Substitutions in a minibinder against a CBS domain-containing protein

The target is a CBS domain-containing protein from Eubacteriales.

Target sequence: MNIFSILIPKHTLTYLNANDPLDQAVAFLLGATYTAIPVVDDQGRYVGIASEGDFLRAVMEHGRENLAKYKVADIVNKDEGAKVLNTVEKDEIMERILDRNFLCVVDDRDCFIGIITRKSIILYLKN

Starting binder sequence: EESFEEIKERLLEILRRLRREGRRPELRNFTRKERRDFFRILFEAPEEKRKETLKEYLKAFEAAQ

A model of the two together, with the target as the first chain:
Amino acid sequence: MNIFSILIPKHTLTYLNANDPLDQAVAFLLGATYTAIPVVDDQGRYVGIASEGDFLRAVMEHGRENLAKYKVADIVNKDEGAKVLNTVEKDEIMERILDRNFLCVVDDRDCFIGIITRKSIILYLKN
Amino acid sequence: EESFEEIKERLLEILRRLRREGRRPELRNFTRKERRDFFRILFEAPEEKRKETLKEYLKAFEAAQ
Repeated sequence: MNIFSILIPKHTLTYLNANDPLDQAVAFLLGATYTAIPVVDDQGRYVGIASEGDFLRAVMEHGRENLAKYKVADIVNKDEGAKVLNTVEKDEIMERILDRNFLCVVDDRDCFIGIITRKSIILYLKN
Repeated sequence: EESFEEIKERLLEILRRLRREGRRPELRNFTRKERRDFFRILFEAPEEKRKETLKEYLKAFEAAQ
């Protein structure tokens, strides 16, 4: 299996920068297809995943009016289990995707290049 | 009778527990519209007229965990 056959590329996705203010990031979350959003740094390297629950906690703890004072970096989860290298083997992909909606794909410099979803795998296998 | 602050505190308590357990909040039982409404009520300043709706969403959220 060629990983690029199932990769949903970075340029087609909504993702966040770790330095984005939380109030701006909430708007992206409300428009997103997934319950969690990949987070990268200024160099495009994988930082982690920010989920609806992370934003919910921030709103409840700090108040909506105070979110601009915080950044995505303050709530992001590193979540190494969601990250795979672009050289990952099919069997590992199939194991990892059982517990997750998607996997974040990085290159050998830890730069985020896209995601793999259950849907993208199913569509590949169906054909 | 439960105030808005008591409802918010119950939600925060659930979120803290899930974090301690390493679990993510689950919203599988919500339609896309219900998710948006739930988060809009919580992210905007809550109004008393939305309290009963928030109670219903909180019950559904608790049941999904």

The structures and binding effects described here may be plausible, but all are computed predictions and none is a measurement.

The first mutant, Phe43Glu, ranks about the same as the starting design. It trades an aromatic ring in the binder's second helix for a negative charge. Neither version settles into a reliable position on the target, so there are no dependable contacts to compare. The starting design remains the running best.

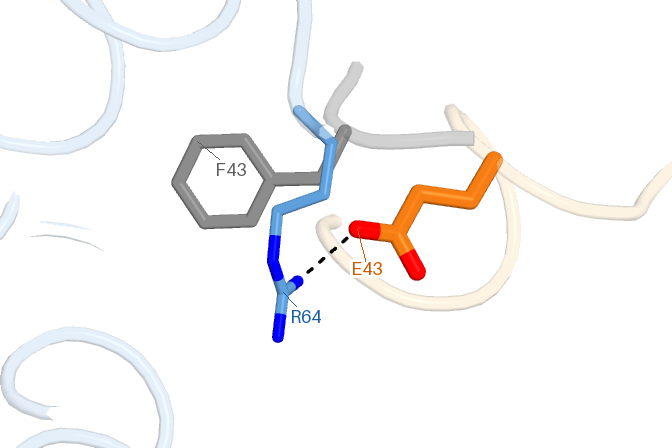
Phe43Glu near target Arg64, with the old binder laid onto the new pose, the old side chain gray, the new one orange and target residues blue. Throughout, dashed lines are the polar contacts of just the one model drawn; the text follows the consensus of the predictions, so the two can differ.

Pro25Ser, in the loop after the binder's first helix, ranks worse. Proline restricts the backbone, and serine may leave this loop too mobile. That is only a guess, because the binder's placement is uncertain with either residue.

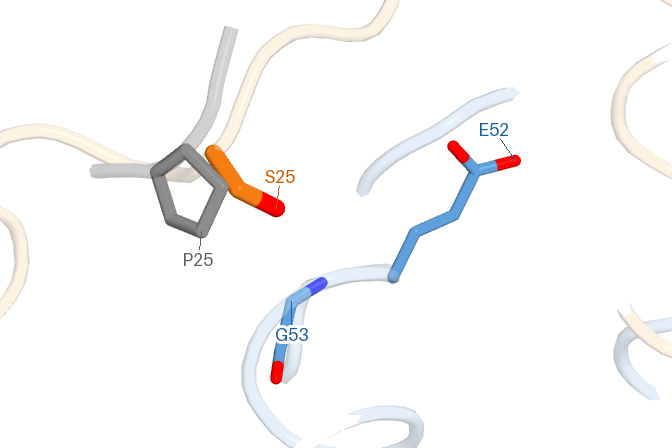
Pro25Ser with target Glu52 and Gly53.

With Phe43Lys, the design ranks worse than the start. Position 43 now carries a long, positively charged side chain, and the binder still has no well-defined pose. Contacts cannot explain why lysine fares less well than glutamate here.

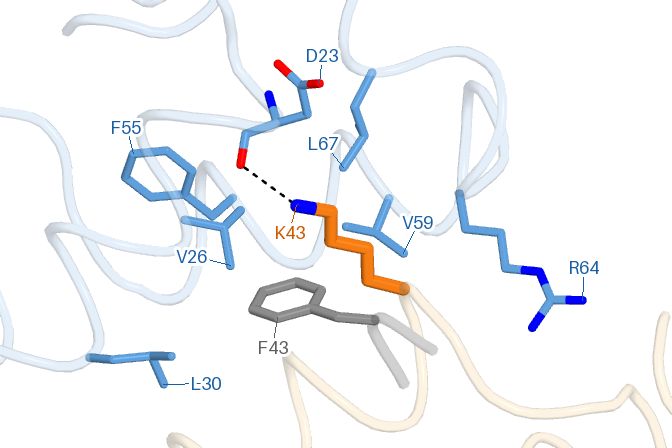
Phe43Lys with target residues including Val26, Leu30, Phe55 and Arg64.

Ala45Gly ranks far better and becomes the running best. Removing one methyl group from the loop after the binder's second helix yields a confidently placed complex, in which Gly45 makes a backbone hydrogen bond to target Arg64. Glycine can adopt backbone angles that are costly for alanine, so it may let the turn take a shape that suits the target.

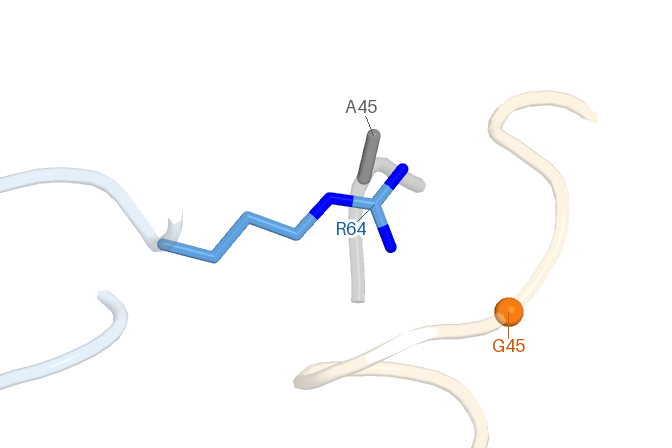
Ala45Gly and target Arg64, with the old binder laid onto the new pose.

Glu44Lys, made on the Gly45 design, leaves the ranking essentially unchanged. Binder Glu44 only grazes target Leu30 and Arg64, whereas the lysine rests against Leu30, and binder Ile41 and Leu42 gain backbone hydrogen bonds to target Arg64. These extra contacts bring no clear benefit, and the charge at this position seems to matter little. The substitution is not kept.

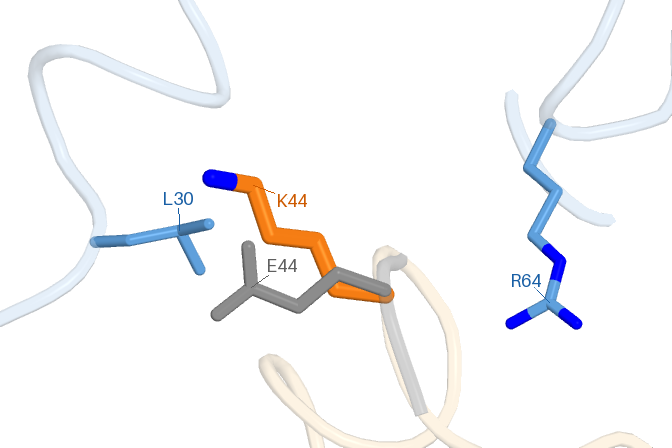
Glu44Lys with target Leu30 and Arg64.

The double mutant Gly45Gln + Tyr57Phe ranks far worse. In the running best, binder Gly45 bonds to target Arg64, and Tyr57, in the third helix, lies against target Leu56. The mutant can no longer be placed with confidence. Since alanine at 45 also went with an uncertain pose, losing the glycine is a reasonable suspect, but the removal of the tyrosine hydroxyl cannot be separated from it.

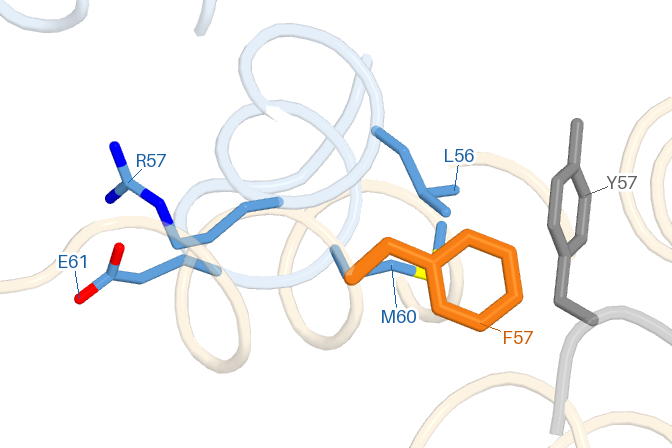
Tyr57Phe with target Leu56, Arg57, Met60 and Glu61, the mutant laid onto the earlier design's pose.

Lys8Arg + Phe43Glu ranks better, and both substitutions join Gly45 in the running best. In the binder's first helix, Arg8 keeps the lysine's packing against target Met60 and adds a hydrogen bond to that residue's backbone, as suits a guanidinium group with several donors. Binder Phe43 had covered target Val26, Ala27, Leu30 and Leu67; Glu43 gives these up and lies against target Arg64, where a negative charge is chemically reasonable.

The interface also shifts elsewhere. Binder Arg24 and Arg35 gain packing on target Ile49 and Thr35 respectively, while binder Arg28 comes near the like charge of target Arg118. Binder Pro25 leaves target Gly53, and target Arg64 loses both its hydrogen bond with Gly45 and its salt bridge with binder Glu47. Phe43Glu alone made no difference to the start, but that design lacked Gly45, so neither substitution can be given the credit.

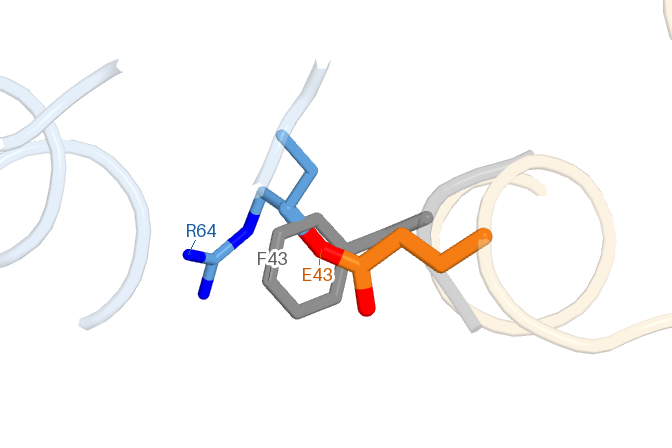
Phe43Glu and target Arg64, with the old binder laid onto the new pose.

Phe4Trp + Leu15Phe, both in the first helix, ranks far worse. Binder Phe4 has no consistent contact with the target, and tryptophan merely brushes target Met60. Binder Leu15 sits against target Gly53, Leu56 and Arg57; phenylalanine keeps the latter two and exchanges Gly53 for Met60. Binder Pro25 returns to target Gly53, but Leu12 loses target Arg57, and Arg16 loses its packing and salt bridge with target Glu61. The added bulk may push the helix out of place, though either substitution could be responsible.

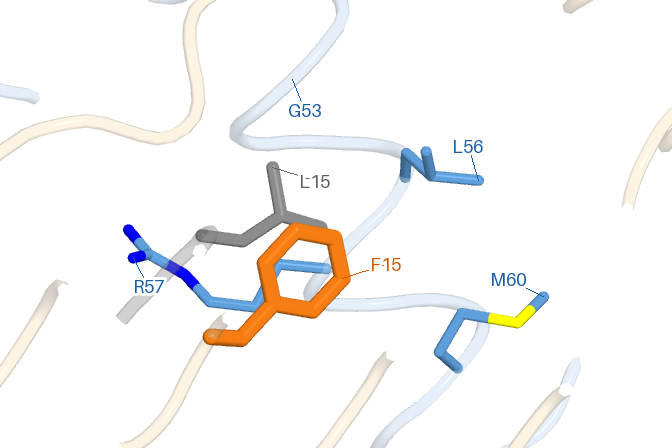
Leu15Phe with target Gly53, Leu56, Arg57 and Met60.

Leu15Phe + Phe39Leu also ranks far worse than the running best. Binder Phe39, in the second helix, normally covers a hydrophobic patch formed by target Val26, Leu30 and Leu56, and Leu15 reaches that same Leu56 from the first helix. Swapping the two side chains preserves the binder's composition but leaves it without a trustworthy pose, which suggests that shape matters here as well as hydrophobicity.

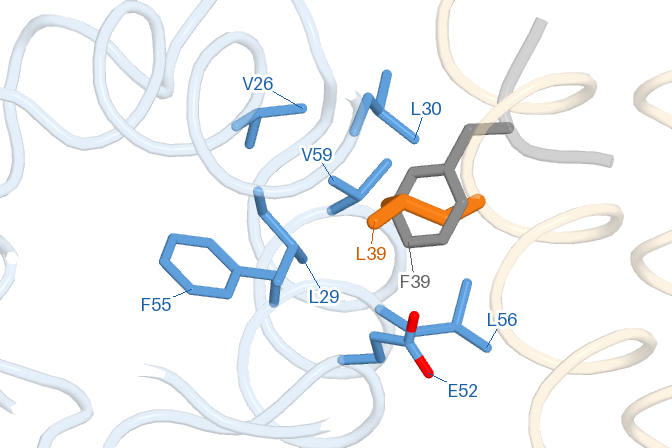
Phe39Leu with target residues including Val26, Leu30, Phe55 and Leu56.

On its own, Phe39Leu ranks far worse. The defined pose disappears again, so this substitution is enough to disrupt the modelled complex. Leucine is smaller and lacks the ring's broad face, and probably cannot span target Val26, Leu30 and Leu56 as phenylalanine does.

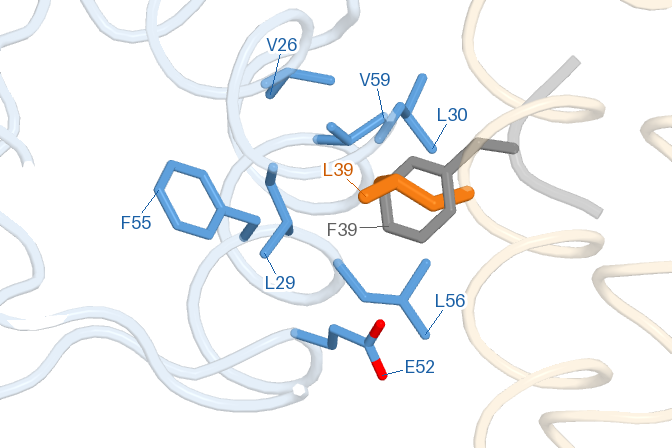
Phe39Leu with target Val26, Leu29, Leu30, Glu52, Phe55, Leu56 and Val59.

For Arg36Leu, one turn earlier in the second helix, the ranking is far worse. Both side chains pack against target Leu30, a neighbor that might seem to suit leucine, so the local contact does not explain the result. Farther away, binder Arg24 loses its salt bridge to target Asp79, Pro25 meets target Gly53, and Arg28 moves away from target Arg118. The cost may come from this rearrangement of the binder's loop.

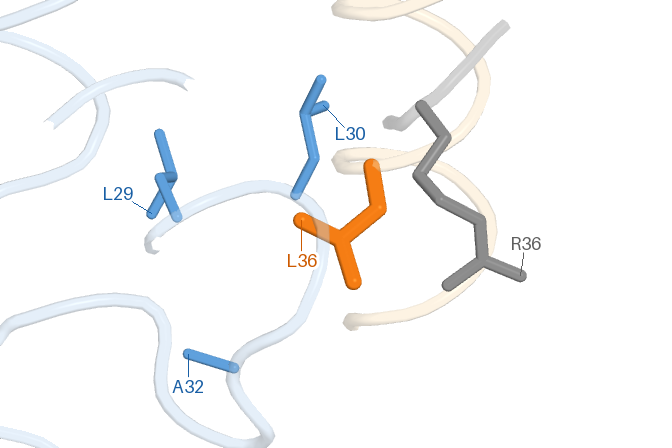
Arg36Leu with target Leu29, Leu30 and Ala32.

Arg19Trp ranks better and is carried forward in the running best. Binder Arg19, late in the first helix, packs against target Arg57 and Ile75 and hydrogen bonds to the backbone of target Ile75 and Val76, but it also puts a positive charge beside Arg57. Tryptophan keeps the packing and the backbone bonding, removes the like-charge pairing and extends to target Asn77. Binder Arg23 gains a backbone hydrogen bond to that Asn77, while Arg24 loses contact with target Ser51. The likely advantage is a broad, neutral ring that can lie against an arginine and still donate a hydrogen bond.

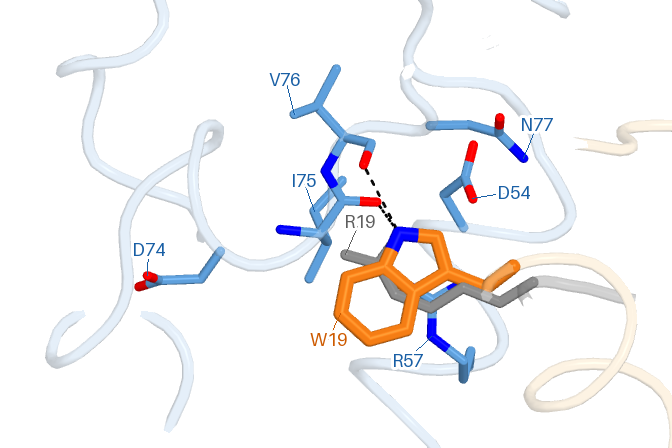
Arg19Trp with target Asp54, Arg57, Asp74, Ile75, Val76 and Asn77.

Repeated on the Trp19 design, Leu15Phe + Phe39Leu ranks far worse. In this running best, binder Leu15 contacts target Leu56 and Arg57, and Phe39 contacts target Leu30, Phe55, Leu56 and Val59. After the swap the binder's position is again uncertain, so the tryptophan does not compensate for disturbing this hydrophobic center.

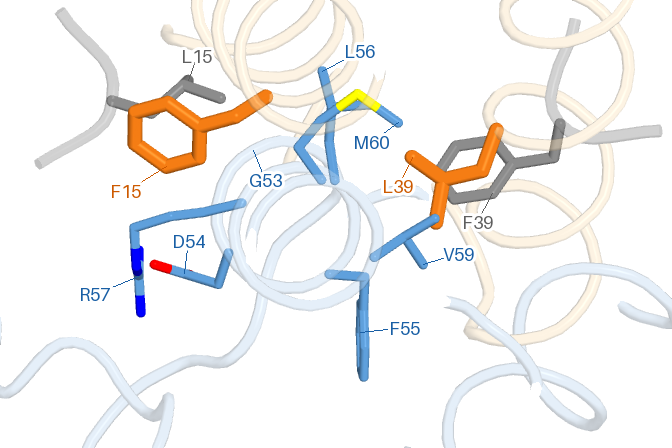
Leu15Phe + Phe39Leu with target residues including Phe55, Leu56, Arg57 and Val59, the mutant laid onto the earlier design's pose.

The mutant Arg24Lys + Arg36Leu ranks far worse. In the binder's loop, Arg24 packs on target Ile49 and forms a salt bridge with Asp79, close to the like charge of target Arg100. Lysine keeps the Ile49 contact and the bridge, avoids Arg100, and adds packing on target Ser51, Asn77 and Asp79. Binder Leu36 still touches target Leu30. However, binder Trp19 loses its hydrogen bond to target Val76, and Arg23 loses its bond to target Asn77. Arg36Leu was already costly alone and could account for the drop, leaving the effect of Lys24 unresolved.

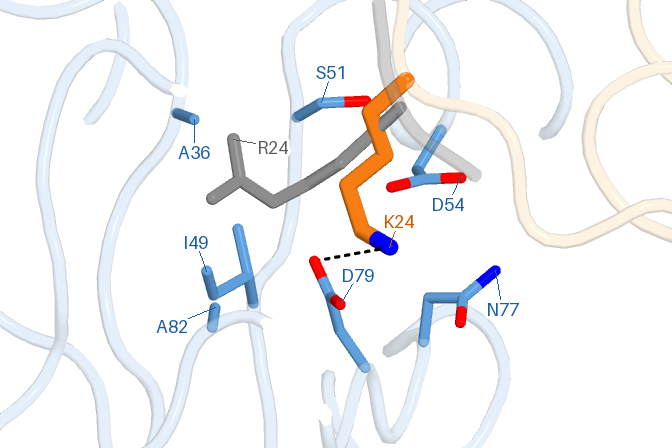
Arg24Lys with target residues including Ile49, Ser51, Asn77 and Asp79.

Leu15Phe by itself ranks far worse. Where binder Leu15 sat against target Leu56 and Arg57, the larger residue leaves no reliable pose at all. Every mutant with Phe15 has fared poorly, and the simplest inference is that the space between the two helices accommodates leucine but not a rigid aromatic ring.

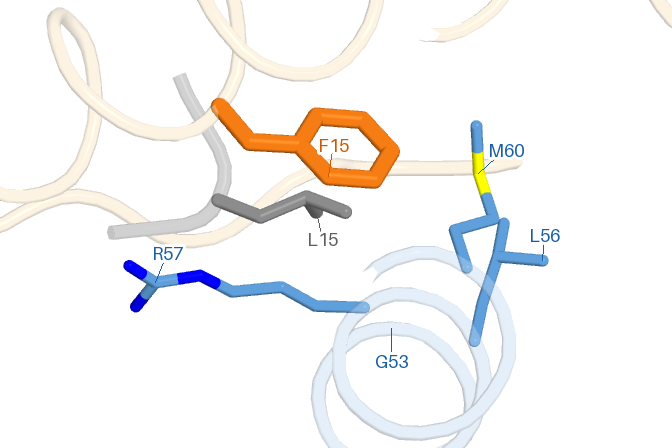
Leu15Phe with target Gly53, Leu56, Arg57 and Met60.

Combining Trp19Phe + Arg35Tyr gives a design that ranks far worse. Binder Phe19 still meets target Arg57 and Asn77, but it loses target Ile75 and, having no side-chain donor, the backbone bonding to Ile75 and Val76. In the second helix, Tyr35 keeps the arginine's packing on target Glu52 but loses the salt bridge to it and the contact with target Thr35. Binder Arg23 also loses its bond to target Asn77, while Arg24 regains target Ser51. Each substitution removes a polar interaction, and their shares of the loss are unknown.

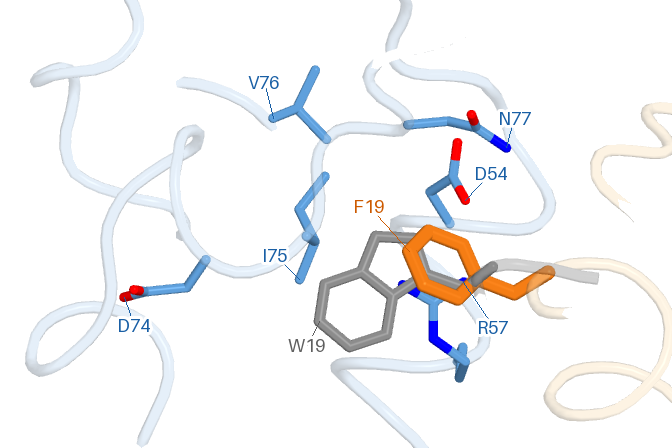
Trp19Phe with target residues including Arg57, Ile75, Val76 and Asn77.

Phe39Leu, made alone on the Trp19 design, ranks worse. This time the complex stays defined and shows what is lost: binder Phe39 reaches target Leu30, Phe55, Leu56 and Val59, while leucine reaches only Leu30. Binder Trp19 also slips off target Ile75. This supports the idea that leucine is too small for the patch, and Phe39 stays.

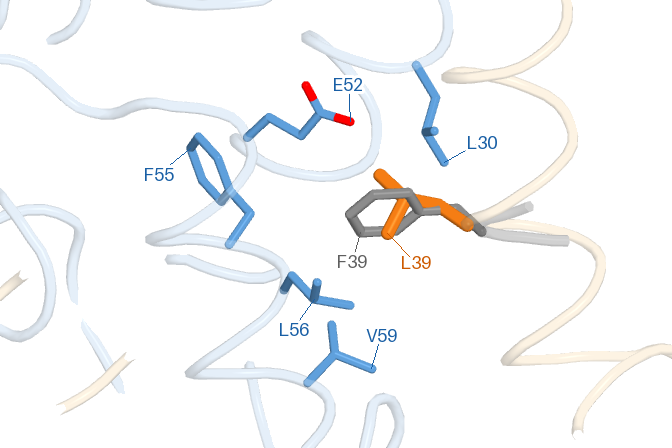
Phe39Leu with target Leu30, Glu52, Phe55, Leu56 and Val59.

The best design overall is Lys8Arg + Arg19Trp + Phe43Glu + Ala45Gly. It ranks far better than the start and has a confidently predicted interface.

Final binder sequence: EESFEEIRERLLEILRRLWREGRRPELRNFTRKERRDFFRILEEGPEEKRKETLKEYLKAFEAAQ

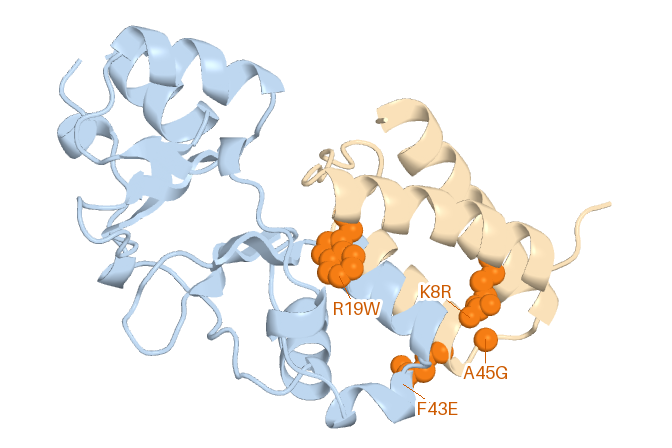
The whole final complex, with the target pale blue, the binder pale orange and the side chains that differ from the start as orange spheres.

For this target, the predictions favor a closely fitted hydrophobic center around target Leu56. The binder needs a large aromatic residue at 39, to cover target Leu30, Phe55, Leu56 and Val59, and a leucine-sized one at 15, against target Leu56 and Arg57. Binder Leu12, Leu42 and Leu54 surround target Met60, and Tyr57 and Phe61 add packing on target Leu56, though none of these was varied alone. At binder position 19, the preference appears to be for a broad, uncharged side chain with a hydrogen-bond donor, as tryptophan provides beside target Arg57 and the backbone of Ile75 and Val76. Glycine is favored at binder position 45, probably for the turn it permits, since its bond to target Arg64 does not persist.

Around that center, the best model pairs binder Arg16, Arg24 and Arg35 with target Glu61, Asp79 and Glu52 respectively. Binder Arg8, at the backbone of target Met60, and Glu43, beside target Arg64, are supported only as a pair. The predictions argue against enlarging binder Leu15, shrinking Phe39, replacing Arg36 with leucine, or removing the donor at 19 together with the charge at 35. They favor keeping the fit of the existing interface over simply adding contacts or hydrophobic bulk.